# Side chains at the interface of a MafI minibinder

The target is a MafI family immunity protein from Gammaproteobacteria.

Target sequence: MDILKINYISEADVTLFDIRLSESEVIIYADCLNYVLSHLSDEQIYEKTECSNQKELSHYLEDLKTLIKSMEHKSYLPDRYKDL

Starting binder sequence: MSKKEKKALEKIIKKEKVVVFKEILPTFRKIVAIIKEKGIKDEKFIRALKRHFGFALILLEGKPTEDSLKRLIIIHGTLEGLLEEAKKMPAQN

This is the structural model for those sequences.
């Protein structure tokens, strides 16, 4: 992971990051989110993470899957992602 | 779809995102006002508010796709839910 740019939005007190990720990092993060979704309930997700529930966490997982789906060269993708 | 048609669709999507964001911003401001008024100290609630508004900021300027517009509409619904939660929270000051 590399930081390309950091933007602070003072009106909302929000920091935005422009970052570069490799395909392997995206796959690893997707695996981590999928594991949490598969093993934790809504209540456990709320207790143990910043996410409110499985629905919110699944949106972040779908974002990562969209990146994997957008890859031009998929020869070495794990089987669990080949059908994206 | 031709390149010309794609660019026209992207312009429409960008316009629609602006319309949705014009609803998001007042909702965000109402929640902030309630937080101040009630002295809400629930840090996780405040971080959830900032997280979803941060996503709205990213999507507003992001790639003009139908999926990104749908996600912006979902964020608006989430912020409306947070507004209703803020209204129900007891004063904490």
């Amino acid at each position: 992971m590399d930081i390309l740019k950091i933007n602070y939005i003072s009106e909302a007190d929000v920091t935005l990051f422009d970052i570069r990720l490799s395909e392997s990092e995206v796959i690893i993060y997707a695996d981590c989110l999928n594991y949490v979704l598969s093993h934790l309930s809504d209540e456990q997700i709320y207790e143990k993470t910043e996410c409110s529930n499985q629905k919110e966490l699944s949106h972040y997982l779908e974002d990562l899957k969209t990146l994997i789906k957008s890859m031009e060269h998929k020869s070495y993708l794990p089987d669990r992602y080949k059908d994206l | 779809m031709s390149k010309k048609e794609k660019k026209a669709l992207e312009k429409i999507i960008k316009k629609e995102k602006v319309v949705v964001f014009k609803e998001i911003l007042p909702t965000f401001r109402k929640i902030v006002a309630i937080i101040k008024e009630k002295g809400i100290k629930d840090e996780k609630f405040i971080r959830a508010l900032k997280r979803h508004f941060g996503f709205a900021l990213i999507l507003l300027e992001g790639k003009p796709t139908e999926d990104s517009l749908k996600r912006l509409i979902i964020i608006h619904g989430t912020l409306e839910g947070l507004l209703e939660e803020a209204k129900k929270m007891p004063a904490q000051n």

All structures and binding effects described here come from computation, not measurement.

## Helix 2 and the target's loop and strands

Q: The starting design is our template, the best binder so far. Its K44 hydrogen-bonds to the backbone of target Y46 and T49 and rests against Y46 and E50. Does K44S gain or lose predicted affinity?

A: It loses a great deal, and no reliable bound structure emerges. Serine is probably too short to reach those backbone groups.

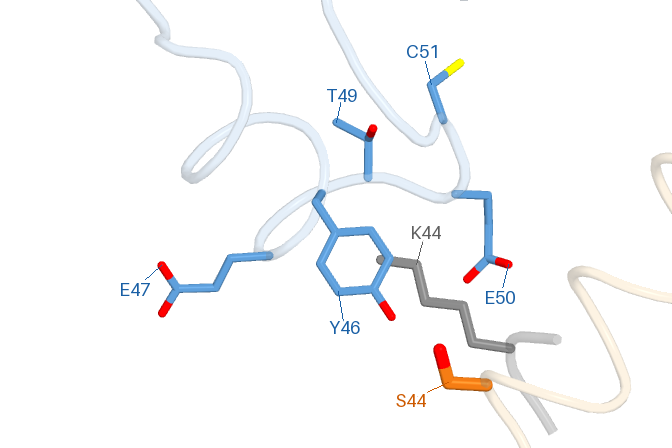
K44S beside target Y46, T49 and E50, with the old side chain gray, the new one orange and target residues blue. In every panel, a dashed line is a polar contact in that particular model; a bond that most other predictions lack is treated as absent in the text.

Q: Binder H52 lies against target E56. Does H52Y outperform the template at binding?

A: No, they are predicted to perform alike, and H52 stays. Tyrosine forms a hydrogen bond to E56, which may only replace one the glutamate could make with water.

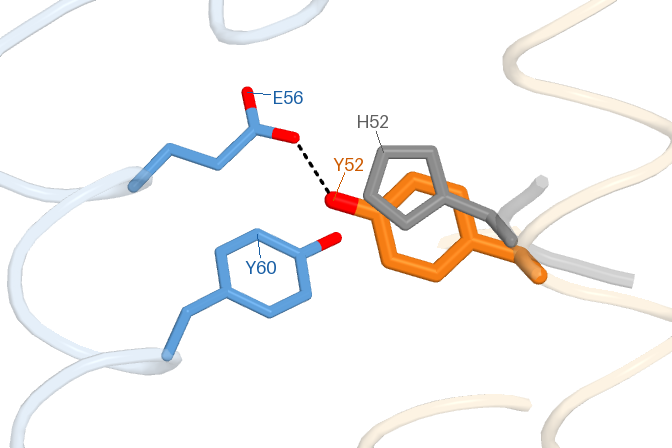
H52Y with target E56 and Y60.

Q: Binder G54 only grazes target V14 and L16. Should the G54V mutant bind worse than the template?

A: Yes, it is expected to bind worse, and its placement on the target is uncertain. A branched side chain may not fit where the helix passes these strand residues.

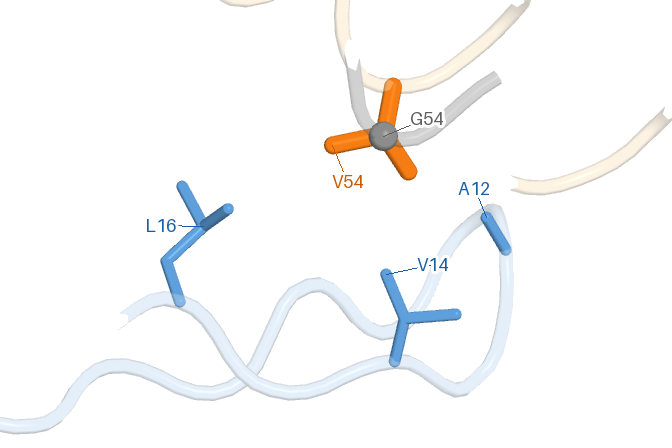
G54V with target A12, V14 and L16.

Q: Return to binder K44 and its hydrogen bonds to the backbone of target Y46 and T49. Would ordering K44R give us a better binder?

A: Yes, a better one by prediction, and it becomes the template. Arginine keeps both bonds and adds one to the backbone of target C51, although binder R51 loses its bond to the backbone of target E50. The broad guanidinium group probably suits this site because it can serve several carbonyls at once.

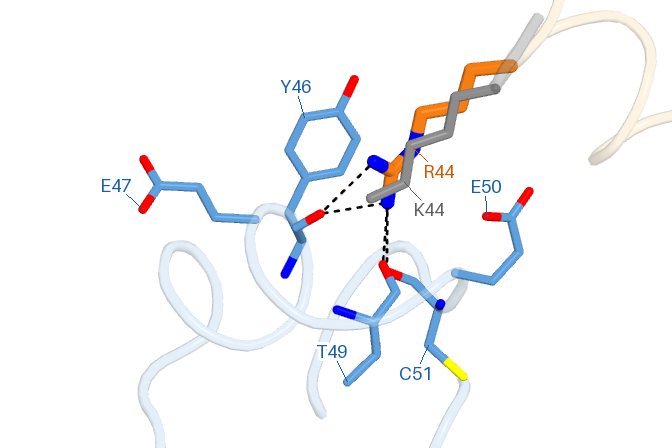
K44R with target Y46, T49, E50 and C51.

Q: Binder K50 forms a salt bridge with target D13 and packs against D13 and V14. Would K50R bind more weakly than the template, or more strongly?

A: More weakly, the prediction says. Arginine keeps the salt bridge and bonds to the D13 backbone, but loses V14. Charge alone seems insufficient, and lysine's slimmer shape may fit better.

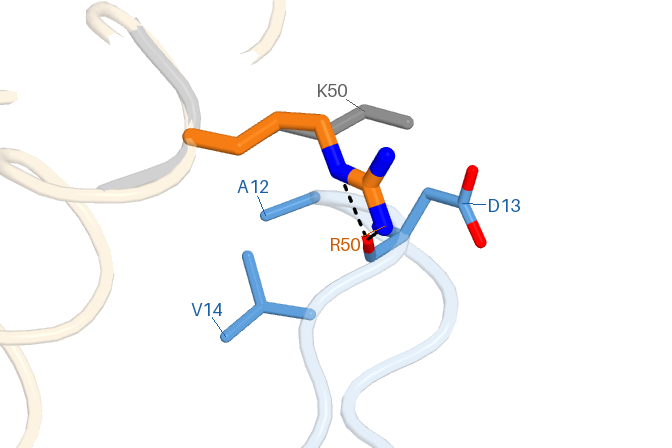
K50R with target A12, D13 and V14.

Q: Binder R44 holds the backbone of target Y46, T49 and C51. Does R44E undermine what the template does well?

A: Yes, predicted binding falls steeply, with no dependable pose. Glutamate cannot donate those hydrogen bonds, and nearby target E50 probably repels it.

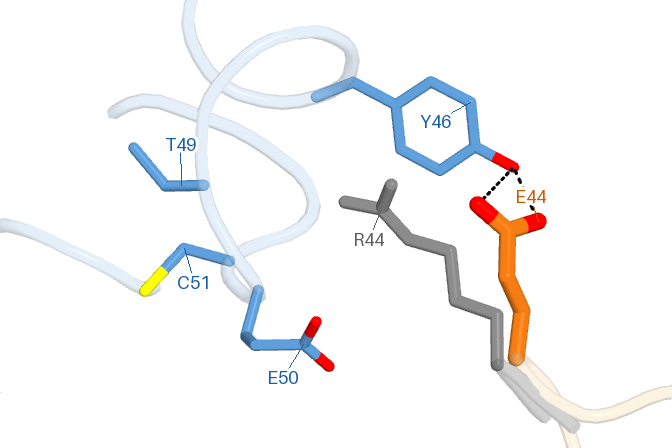
R44E with target Y46, T49, E50 and C51.

## The binder's tail and the face of helix 2

Q: Binder A91, in a loop near the chain's end, makes no lasting target contact. Does A91R gain or lose affinity?

A: Neither; computed affinity is about the same, and A91 stays. Arginine finds no steady partner either, presumably because the target is too far away.

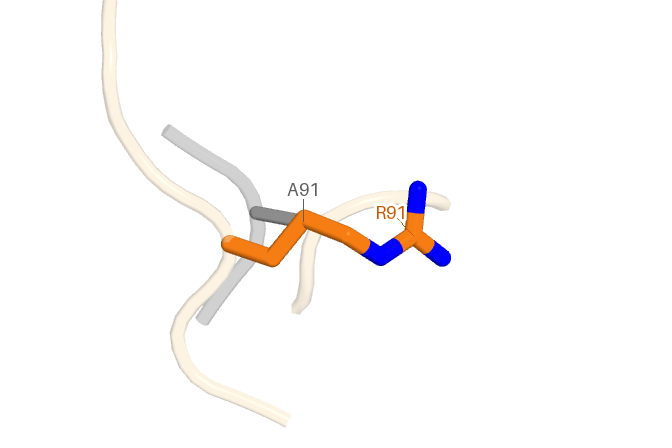
A91R, with no target residue near enough to draw.

Q: Consider binder K50 again, paired with target D13 and touching V14. Does K50M outperform the template?

A: No, it is predicted to underperform badly, and the complex cannot be modelled with confidence. Methionine resembles lysine in shape but has no charge, which suggests the salt bridge matters.

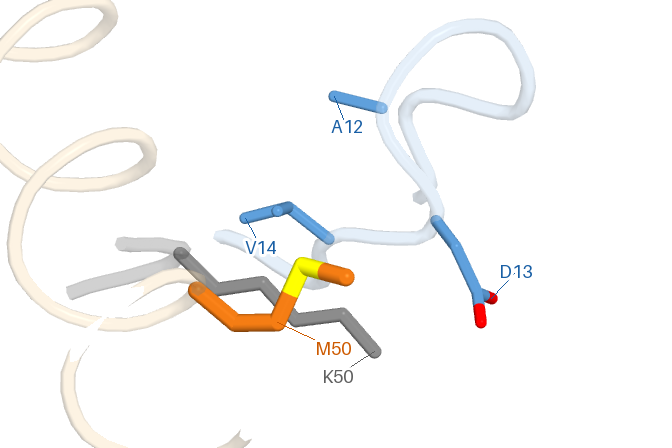
K50M with target A12, D13 and V14.

Q: Binder F53 sits against A12 in a target loop. Should we expect F53M to bind worse than the template?

A: Yes, the model puts it below the template. Methionine hardly reaches A12. Elsewhere, binder R71 loses contact with target H59, while binder R51 regains its bond to the backbone of target E50. A flat ring probably covers the small alanine better than a flexible chain does.

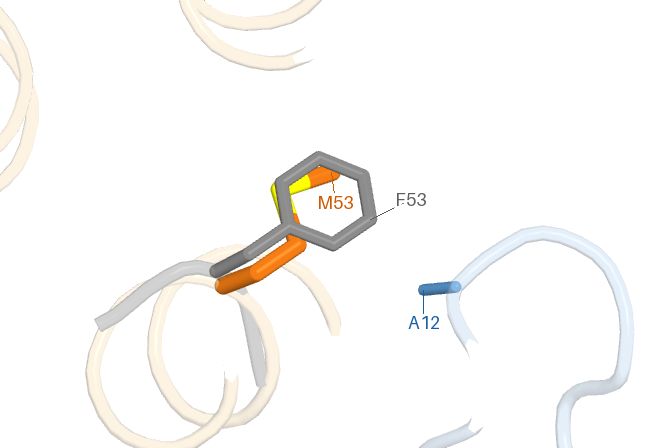
F53M with target A12.

Q: At that same contact between binder F53 and target A12, would ordering F53Y give us a better binder?

A: No, an equivalent one by prediction, so F53 stays. Tyrosine still covers A12, consistent with the ring doing the work and the hydroxyl adding little.

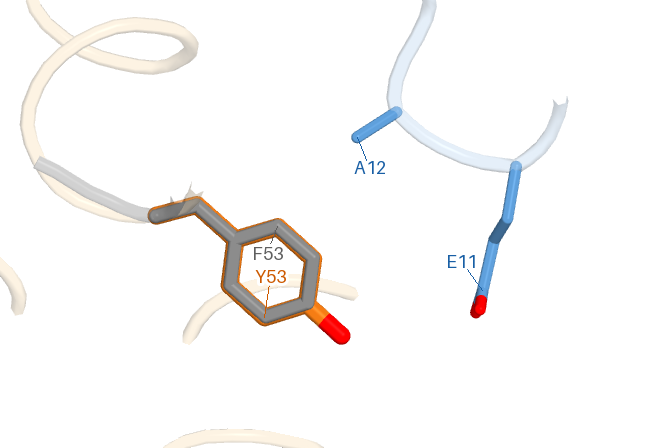
F53Y with target E11 and A12.

Q: Suppose a ring replaces binder K50, the partner of target D13 and V14. Would K50Y bind more weakly or more strongly?

A: Far more weakly, by prediction, and no trustworthy pose results. Tyrosine cannot form the salt bridge, and its bulk may also crowd the strand.

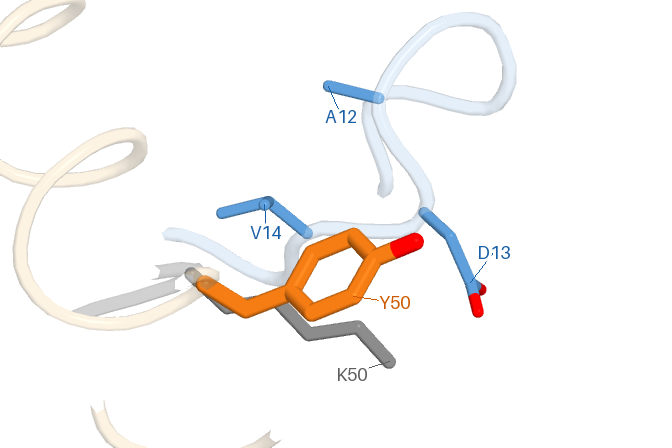
K50Y with target A12, D13 and V14.

Q: Binder R44 leans on target Y46 while bonding to the backbone of Y46, T49 and C51. Does R44Y undermine the template?

A: Yes, predicted binding suffers severely. Tyrosine still touches Y46 and bonds to target S52, but the backbone bonds vanish. Binder H52 and R71 lose their packing on target E56 and H59, respectively, though binder R51 recovers its bond to the backbone of target E50. One hydroxyl apparently cannot replace arginine's charge and multiple donors.

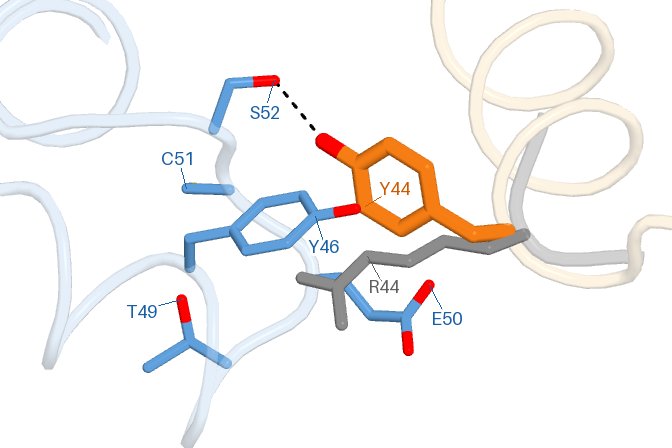
R44Y with target Y46, T49, C51 and S52.

## Helix 1 and the edge of the interface

Q: Binder R29, on helix 1, forms a salt bridge with target E11. Does R29K gain or lose affinity?

A: Neither; predicted affinity is about level, and R29 stays. Lysine makes no persistent contact, so this bridge appears dispensable, as exposed ion pairs often are.

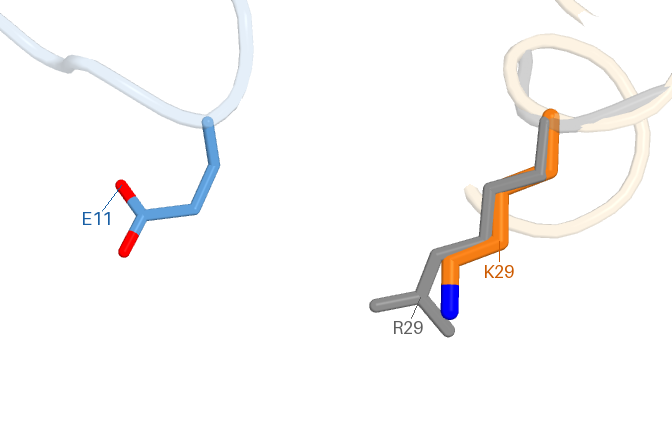
R29K with target E11.

Q: Binder I12, also on helix 1, has no stable contact with the target. Does I12K outperform the template?

A: No, they perform alike in the model, and I12 stays. Lysine does not engage the target either, so the interface probably never feels the change.

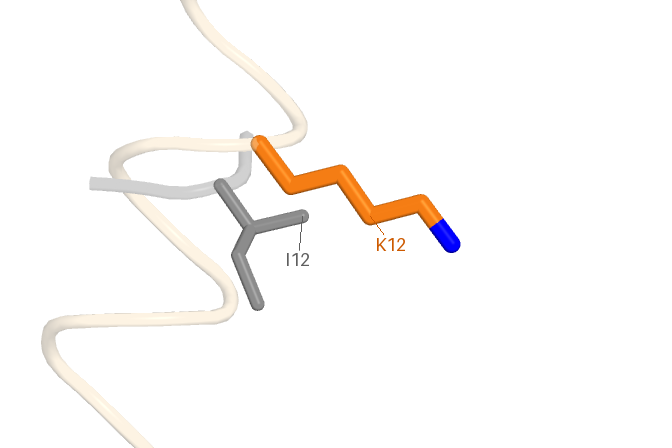
I12K, with no target residue close enough to show.

Q: Binder L59, on helix 2, has no regular partner on the target. Should L59K bind worse than the template?

A: No, it is predicted to bind better, and the template now carries K44R+L59K. Lysine forms a salt bridge with target D63, and binder R51 gains one with target E50. The benefit plausibly comes from matching more of the target's acidic surface.

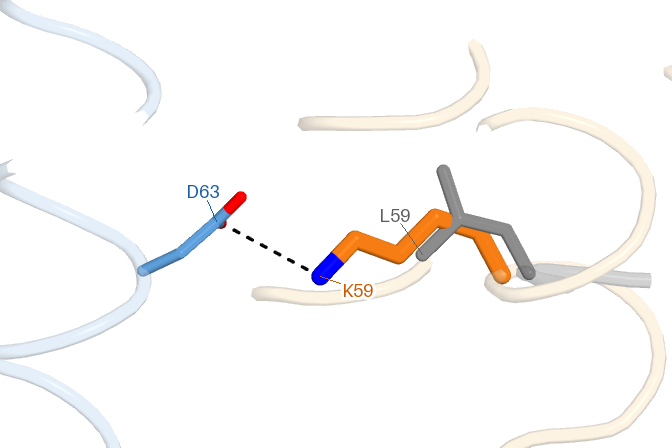
L59K with target D63.

Q: Binder V32, on helix 1, makes no sustained target contact. Would ordering V32R give us a better binder than we have now?

A: No, a worse one by prediction. Arginine adds a hydrogen bond to the backbone of target E11, so the contacts do not explain the decline.

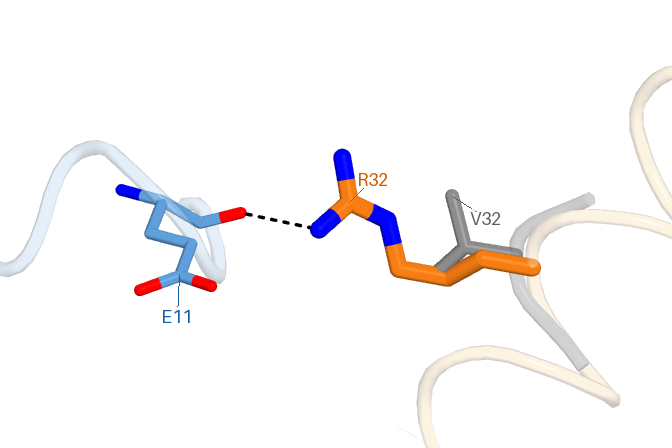
V32R with target E11.

## The middle of helix 2

Q: In this template, binder K50 bonds to both the side chain and backbone of target D13 and packs against V14. Would K50L bind more weakly or more strongly?

A: Much more weakly, the model indicates. Leucine only brushes target A12, D13 and V14, and binder R51 loses its bridge to target E50. As with methionine and tyrosine, the missing positive charge is the likely cause.

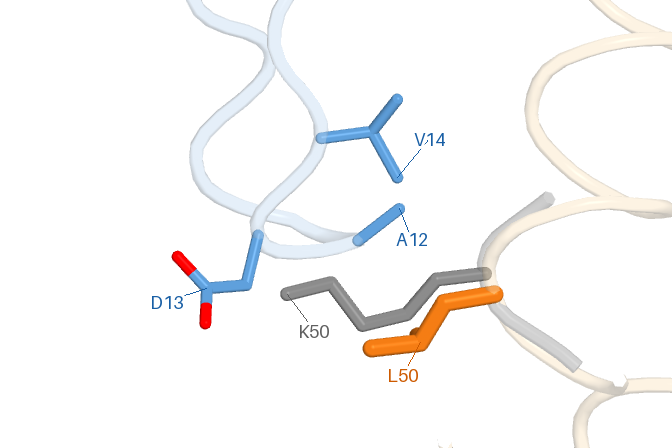
K50L with target A12, D13 and V14.

Q: Binder R51 forms salt bridges with target E50 and E56. Does R51I undermine what the template does well?

A: Yes, the predicted loss is large. Isoleucine touches E50 but makes neither bridge. A new hydrogen bond from binder H52 to target E56 apparently cannot make up for removing a positive charge between two acids.

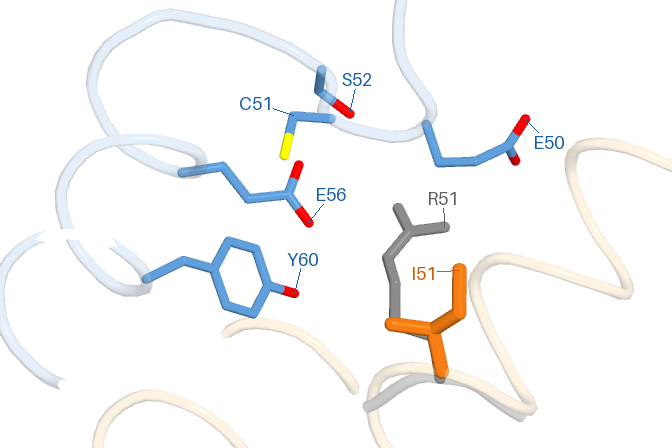
R51I with target E50, E56 and Y60.

Q: Binder F55 rests against Y60 on a target helix. Does F55Q gain or lose affinity?

A: It gains a great deal of predicted affinity and becomes the template. Glutamine still packs against Y60, and binder R71 gains a hydrogen bond to the backbone of target H59. A smaller, polar side chain may suit these charged surroundings and let helix 3 settle closer, though the contacts only partly explain so large a gain.

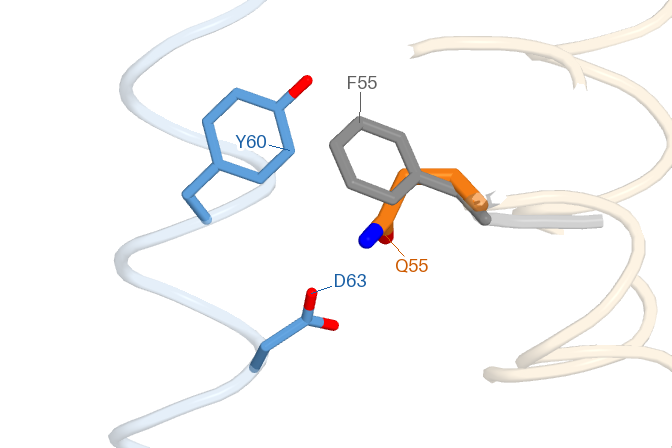
F55Q with target Y60 and D63.

## The interface as a whole

The best design of the series is K44R+F55Q+L59K. It is predicted to bind far better than the start, and its interface is modelled with confidence.

Final binder sequence: MSKKEKKALEKIIKKEKVVVFKEILPTFRKIVAIIKEKGIKDERFIRALKRHFGQALIKLEGKPTEDSLKRLIIIHGTLEGLLEEAKKMPAQN

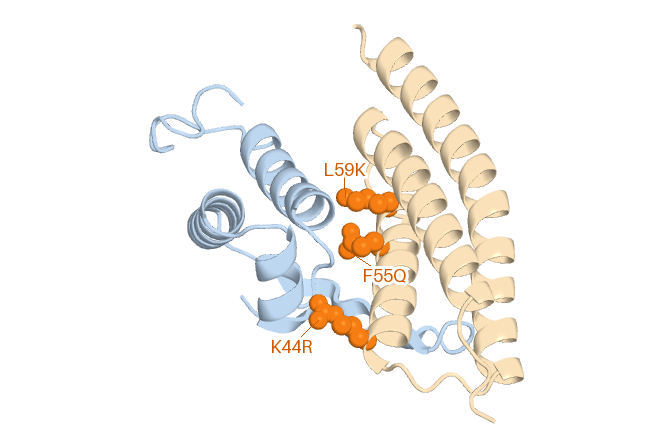
The final complex, with the target pale blue, the binder pale orange and side chains that differ from the start as orange spheres.

The predictions favor well-placed positive charges along binder helix 2. Position 44 does best with arginine, which bonds to the target backbone at Y46, T49, E50 and C51. Position 50 prefers lysine against target D13 and V14, where even arginine falls short. Binder R51 pairs with target E56, and binder K59 joins R71 at target D63.

Among the uncharged positions, the predictions favor an aromatic ring at binder 53 over target A12, glycine over valine at 54, and glutamine over phenylalanine at 55 beside target Y60. Binder F28, L57 and I58 supply packing around target A12, I9 and L16, and binder I74 meets target H59, though no mutant tests them.

They argue against serine, glutamate or tyrosine at binder 44, neutral replacements at 50 or 51, methionine at 53 and arginine at 32. The changes tried at binder 12, 29, 52 and 91 make little predicted difference, and an extra hydrogen bond alone is no assurance of a better design.